# Editing a nanobody against a bacterial GNAT acetyltransferase

Target, a bacterial acetyltransferase (GNAT) family protein: MEYIIKKHDNKFFIEDEVNNLIAEITFYFSDDKTIVIDHTYVSENLKGKGVATMLLDKTVEYARNKNYKIVPLCSFAVKKLNESDKYKDVLK

Starting nanobody, numbered sequentially along the chain: DVQLVESGGGLVNPGGSLRLSCAASGRPVSEYTMGWFRQAPGKEREFVVAIDVNDNEYDAVSLEGRFTISRDNAKNTVYLQINSLRPEDTAVYYCASGHYSSTFILLNENYFDYWGQGTLVTVSS

Modelled complex:
């Protein structure tokens, strides 16, 4: 089944066929060039499939395209953004 | 009725970036769900990204976040930003407009009413 990442306002999220939320990552602006990733959620049925990482990578690409820096606040984002150098360009 | 003209295609190296434009005339792009599709040689046309009238953006997870849609209402133009280009991204890219904003409907090209002629992107191997 093809999943679609939807973006609206300050979140990236995935819905099922009946519009139930099944995964999300949210952020807020701490200043005009910095976003703070404050929440991630993945439904139990999607765990172990890399969905949270897909949402994080989409958020990173959004930040790269806008020249924003990222401050991770939620535990998933803290762990994932700090575990490799590939995010060094956006990490504040 | 809206008329759509894509531009910006060309030959690019792997790992590069490219921005495609879709200039619209006849009606404002803000009145439509605007989408990008692509058709690789020998394959069916497939959904890439879309933006609806409420600024919800949609992109296929299988494309790994490398494709971003944006809309400039003042220029009546929609853009596709393609990053980290790969040889498999070689395709004709089409801009399309429609009236639906349901996630799974947007995967189906038949729900888009107006189409551009396409612009070719070739990523060297």
């Amino acid at each position: 089944m093809e999943y679609i990442i939807k973006k609206h306002d300050n979140k990236f999220f995935i819905e099922d066929e009946v519009n139930n939320l099944i995964a999300e990552i949210t952020f807020y602006f701490s200043d005009d060039k910095t976003i703070v990733i404050d929440h991630t959620y993945v439904s139990e049925n999607l765990k172990g499939k890399g969905v949270a990482t897909m949402l994080l990578d989409k958020t990173v690409e959004y930040a790269r395209n806008k020249n924003y820096k990222i401050v991770p606040l939620c535990s998933f984002a803290v762990k994932k953004l700090n575990e490799s150098d590939k995010y060094k360009d956006v990490l504040k | 009725d809206v008329q759509l003209v894509e531009s910006g295609g060309g030959l690019v190296n792997p790992g590069g970036s490219l921005r495609l434009s879709c200039a619209a005339s006849g009606r404002p792009v803000s009145e439509y769900t605007m989408g990008w599709f692509r058709q690789a040689p020998g394959k069916e046309r497939e959904f890439v990204v879309a933006i609806d009238v409420n600024d919800n953006e949609y992109d296929a997870v299988s494309l790994e976040g490398r494709f971003t849609i944006s809309r400039d209402n003042a220029k009546n133009t929609v853009y596709l930003q393609i990053n980290s280009l790969r040889p498999e991204d070689t395709a004709v890219y089409y801009c399309a407009s429609g009236h639906y904003s349901s996630t799974f409907i947007l995967l189906n090209e038949n729900y888009f009413d107006y189409w551009g002629q396409g612009t070719l992107v070739t990523v060297s191997s």

All structures and binding effects here are computed, not measured, and reflect how a predictive model judges each interface.

## The CDR2 and CDR3 loops

What does D59T/F104Y, an edit in each of these binder loops, do to the starting sequence?

Result: It is predicted to strengthen binding greatly, and the variant becomes the parent sequence. Binder T59 keeps a backbone hydrogen bond with target I5 and trades a salt bridge to target K58 for a hydrogen bond. Binder F104 lay against target M1, D16 and E17; Y104 also reaches Y3, I4 and E15, hydrogen bonding to the E15 backbone. Its hydroxyl may anchor the ring, although the two edits share the credit.

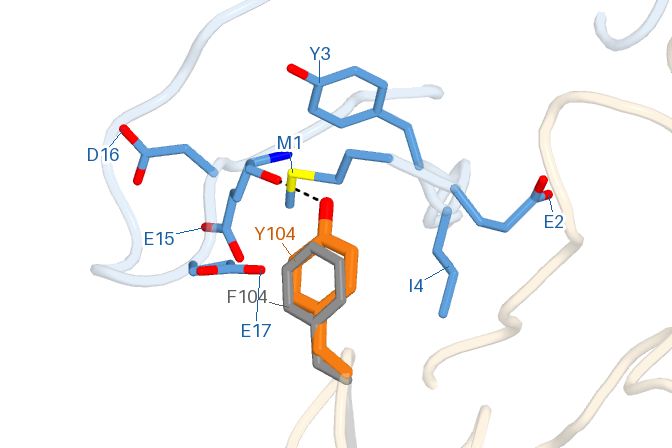
F104Y beside target M1, I4 and E15 to E17, with the old side chain gray, the new one orange and target residues blue. Only one of the repeated predictions is pictured each time, with dashes for its possible hydrogen bonds; the discussion ignores those that don't recur across predictions.

How does Y58R/Y104F compare with this parent?

Result: Predicted affinity is much lower, and the model cannot place the binder reliably. In the parent, binder Y58 rests against target I4 and K6. Arginine could be repelled by that lysine, while F104 gives up the hydroxyl, but neither effect is isolated.

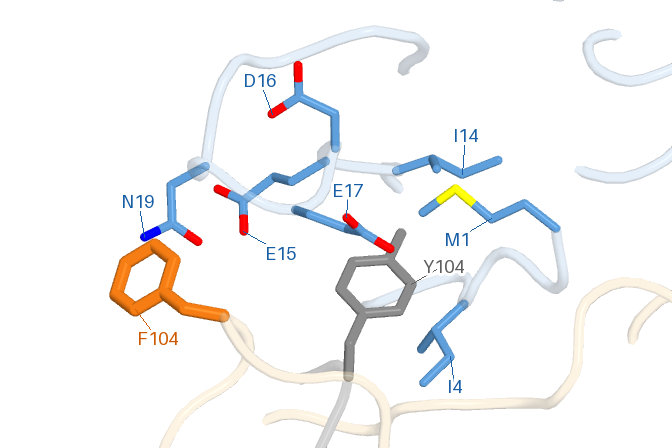
Y104F laid onto the parent's pose, near target M1, I4, E15, D16 and E17.

What happens with T103Y in CDR3?

Result: This edit is predicted to weaken binding. Binder T103 touches only target I4, whereas tyrosine also reaches K6 and E15. The added contacts do not explain the loss; perhaps the bulky ring fits awkwardly.

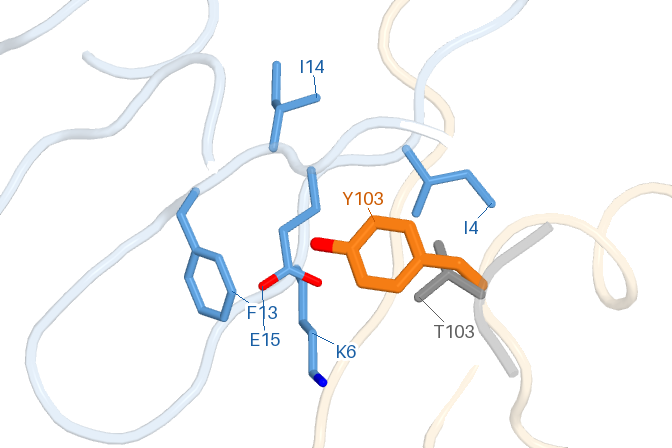
T103Y with target I4, K6 and E15.

## CDR2 near target K7 and H8

What is the effect of N56Q/E57Q?

Result: The pair is predicted to be very harmful, leaving no dependable bound structure. In the parent, binder N56 hydrogen bonds to target H8, and binder E57 lies against target K7, pairing backbone to backbone. Lengthening residue 56 or removing a negative charge beside the lysine could each be responsible.

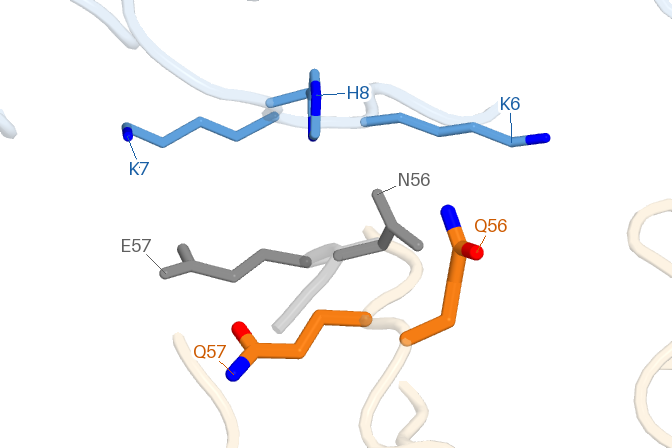
N56Q/E57Q beside target K6, K7 and H8.

And N56H alone?

Result: Binding is predicted to weaken sharply, and the pose again becomes uncertain. Histidine can form hydrogen bonds as asparagine does, but its ring may be too large for the space beside target H8.

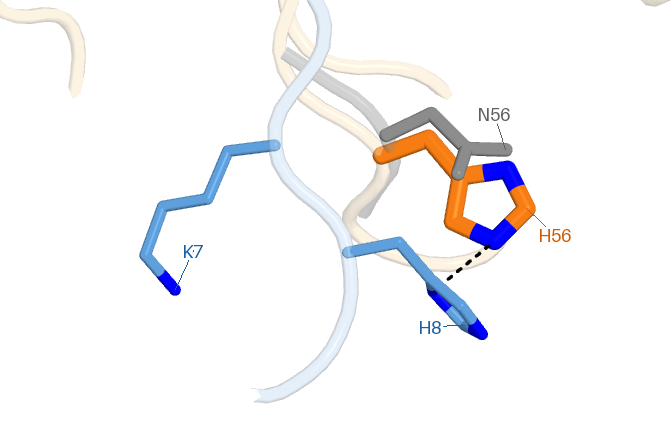
N56H near target K7 and H8.

How does D55N/Y104D fare?

Result: Predicted affinity falls steeply, with no trustworthy placement of the binder. Binder D55 only grazes target K7 and H8 in the parent. Y104D removes a well-connected ring and would bring negative charge toward target E15, D16 and E17, making it the likelier cause, though D55N may contribute.

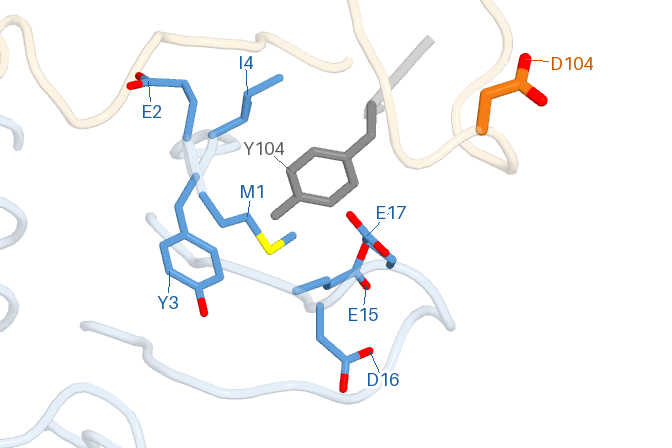
Y104D overlaid on the parent's pose, with target M1, I4 and E15 to E17.

## CDR3 and the target's N-terminal end

What does Y104W do?

Result: It is predicted to be harmful. Tryptophan keeps contact with target M1, D16 and E17 but loses Y3, I4 and E15, including the hydrogen bond. The larger ring apparently cannot settle where tyrosine does.

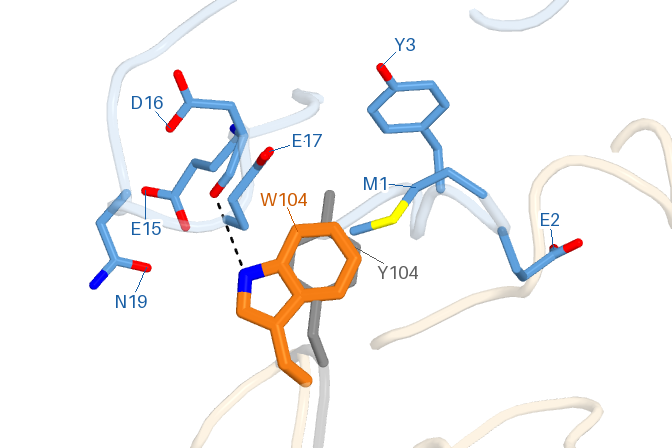
Y104W among target M1, Y3, E15, D16 and E17.

What follows from Y104P/L107R?

Result: Predicted affinity is far lower. Binder P104 merely brushes target E17. Binder R107 retains leucine's contacts with target E2 and I4 and adds a hydrogen bond to the E2 backbone, while binder V61 loses its backbone bond to E2. The missing ring is a plausible cause, but the arginine's own effect is unknown.

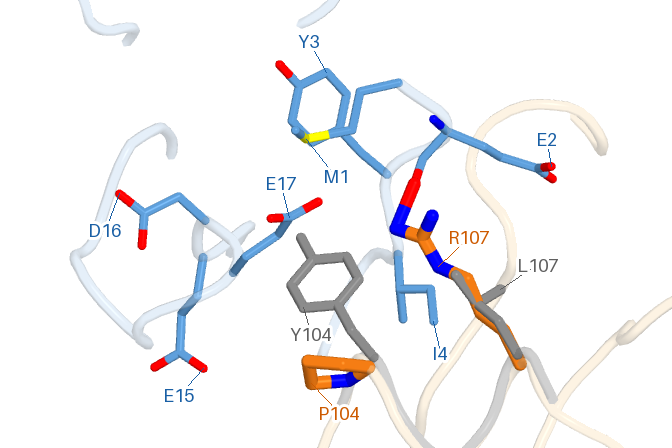
Y104P/L107R with target M1, E2, I4 and E15 to E17.

How does L107G compare with the parent?

Result: This edit is predicted to weaken binding greatly. Leucine covers target E2 and I4, while glycine makes no lasting contact. Binder framework residues V61 and S62 also lose their backbone hydrogen bonds to E2, suggesting that leucine helps hold this end of the target in place.

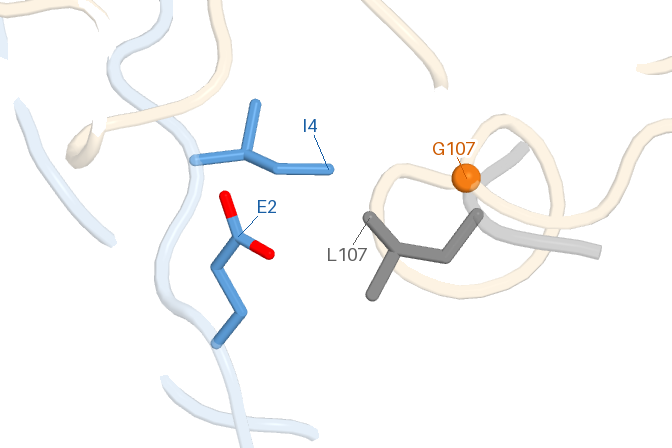
L107G beside target E2 and I4.

What about Y104L?

Result: The predicted loss of affinity is large, and no convincing pose emerges. Leucine is hydrophobic but has neither a flat ring nor a hydroxyl, so it probably cannot span the patch from target M1 to E15 as tyrosine does.

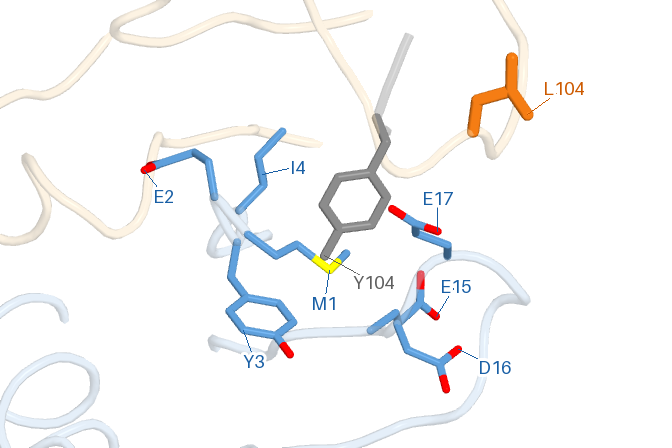
Y104L superimposed on the parent's pose, near target M1, I4 and E15 to E17.

## Around target I4

What is the effect of Y58H in CDR2?

Result: It is predicted to be very harmful. Binder H58 still meets target I4 and K6, although binder Y104 loses contact with target D16. So small a change in contacts hardly explains the drop. A smaller, more polar ring may cover I4 less well.

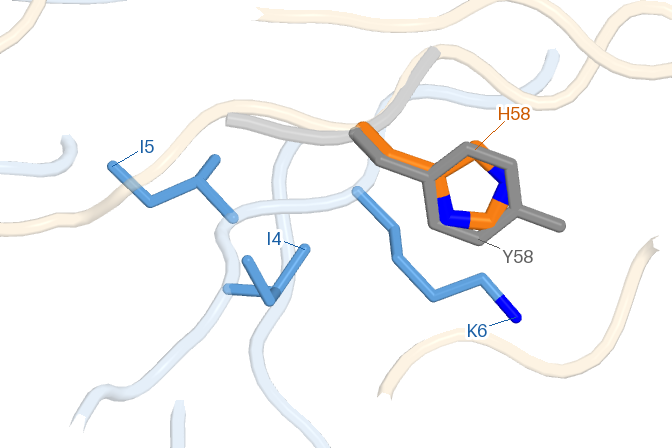
Y58H with target I4, I5 and K6.

How does Y104V fare?

Result: Predicted binding is much weaker. Valine, apparently too short for this site, holds none of tyrosine's contacts steadily. Binder V61 and S62 also lose hydrogen bonds to target E2, so the ring seems to support the neighboring framework contacts too.

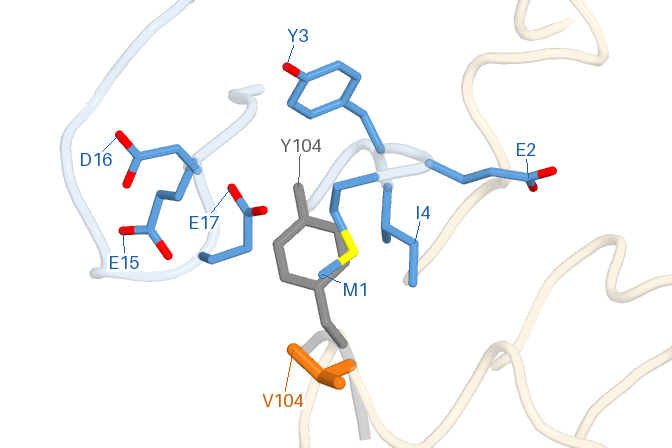
Y104V with target M1, E2, I4 and E15 to E17.

What happens with Y58F/T103V?

Result: Together they are predicted to weaken binding. Each edit removes a hydroxyl, yet binder F58 still touches target I4 and K6, and binder V103 still touches I4. Binder N83 even gains contact with target E61. The contacts leave the loss unexplained, though either hydroxyl might be useful near target K6.

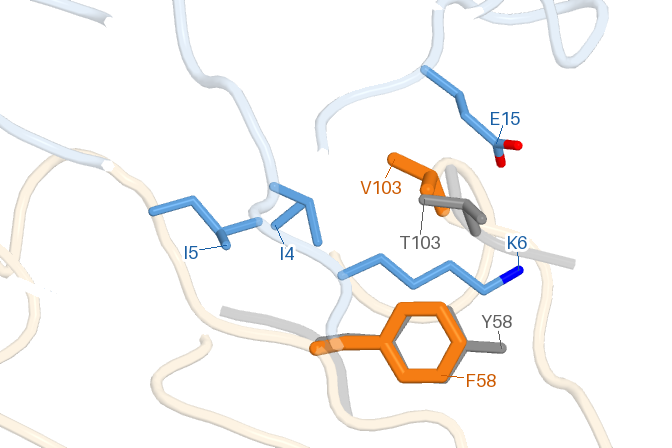
Y58F/T103V near target I4, I5, K6 and E15.

And E57Q/L107V?

Result: Predicted affinity is much lower, and the bound arrangement is in doubt. The variant removes the binder's negative charge beside target K7 and shortens the side chain covering target E2 and I4. Both variants containing E57Q fare poorly, but each has a second edit that could be responsible.

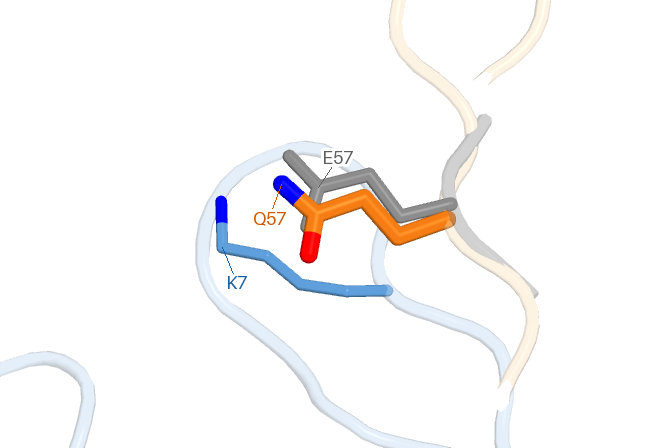
E57Q beside target K7.

## CDR2 and the margins of the interface

What does N56V do?

Result: It is predicted to strengthen binding, and this variant becomes the parent sequence. Valine gives up the hydrogen bond to target H8 but nestles against both H8 and K6. Binder T103 now also touches target K6 and hydrogen bonds to it. Taken with the histidine and glutamine variants, this suggests that compact shape matters more at binder position 56 than hydrogen bonding.

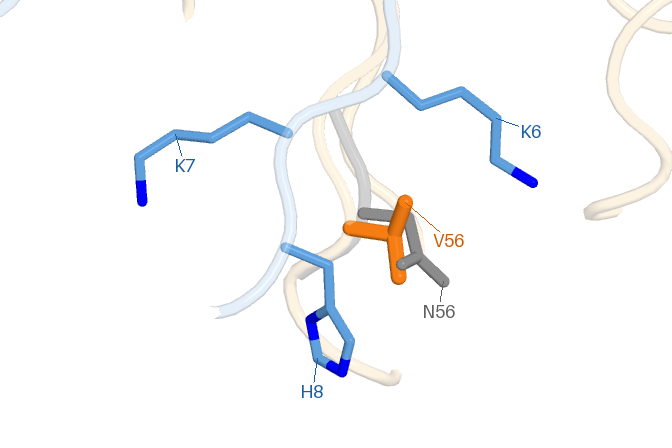
N56V with target K6, K7 and H8.

How does H99R in CDR3 compare with this parent?

Result: The edit is predicted to be harmless but no help, and it is not kept. Neither histidine nor arginine makes persistent contact with the target, which probably explains the indifference.

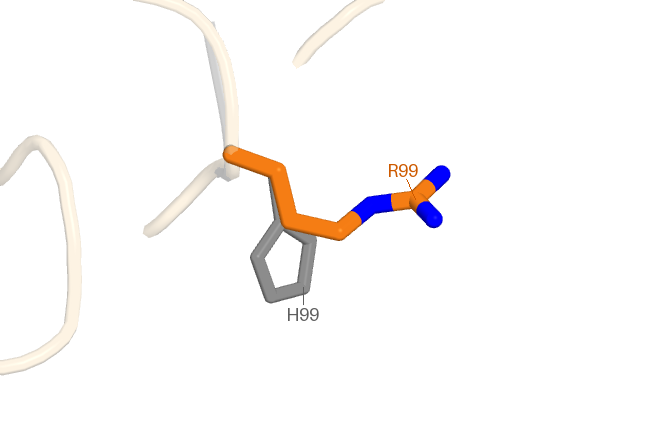
H99R, with no target residue close enough to be drawn.

What is the effect of N54K/Y100N?

Result: Predicted affinity is higher, and both edits pass into the parent sequence. Binder residue 54 only skims target H8 before and after, and binder residue 100 has no steady contact in either form. Binder T103 loses some contact with target K6 but keeps the hydrogen bond. These contacts do not explain the gain, and neither edit can be credited alone.

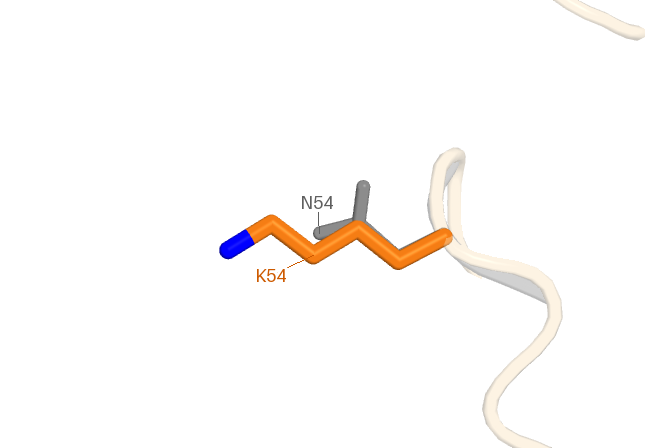
N54K, with no target residue near enough to be shown.

What happens with E57K?

Result: It is predicted to weaken binding severely, and the model finds no reliable pose. The edit would set a positive charge beside target K7, where glutamate offered a complementary one. Repulsion may disrupt the backbone pairing there, a reading consistent with the E57Q variants.

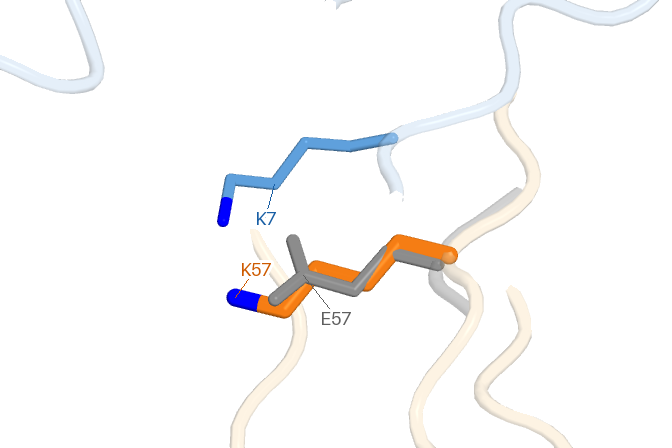
E57K laid onto the parent's pose, beside target K7.

## The whole interface

The best design carries N54K/N56V/D59T/Y100N/F104Y. Its interface is modelled with confidence, and its predicted affinity is much higher than the starting nanobody's.

Final sequence: DVQLVESGGGLVNPGGSLRLSCAASGRPVSEYTMGWFRQAPGKEREFVVAIDVKDVEYTAVSLEGRFTISRDNAKNTVYLQINSLRPEDTAVYYCASGHNSSTYILLNENYFDYWGQGTLVTVSS

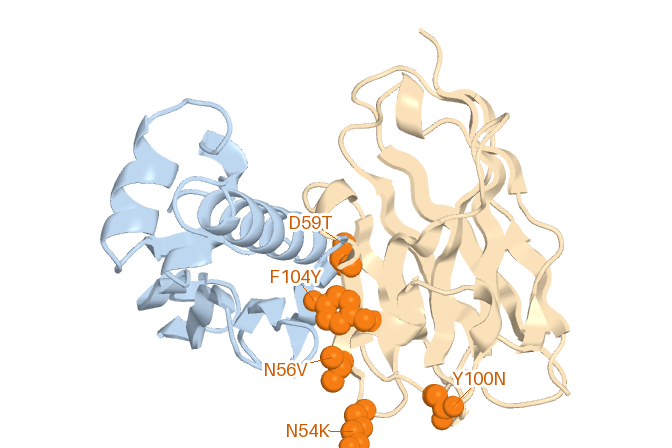
The final complex, with the target pale blue, the binder pale orange and side chains that differ from the start as orange spheres.

The predictions favor a binder that pairs its backbone with the target's first strand: binder E57 with target K7, T59 with I5, and V61 with Y3. Target I4 is the hydrophobic center, covered by binder F47, Y58, V61, T103, Y104 and L107. Framework hydrogen bonds extend the interface, from binder V61 and S62 to target E2, and from binder F67, T68 and N83 to the target helix bearing K58, E61 and N65, though these positions remain untested.

In CDR2, the predictions favor a compact, nonpolar valine at 56, a negatively charged glutamate at 57 and a tyrosine at 58. Threonine at 59 is supported only alongside Y104, and K54 and N100 only as a pair. In CDR3, they favor a small threonine at 103, leucine at 107 and, most clearly, tyrosine at 104, whose ring spans the target's M1 to E17 patch while hydrogen bonding to the E15 backbone.

They argue against histidine at binder 56 or 58, positive charge at 57, a bulky ring at 103, tryptophan or aliphatic side chains at 104, and removing the side chain at 107.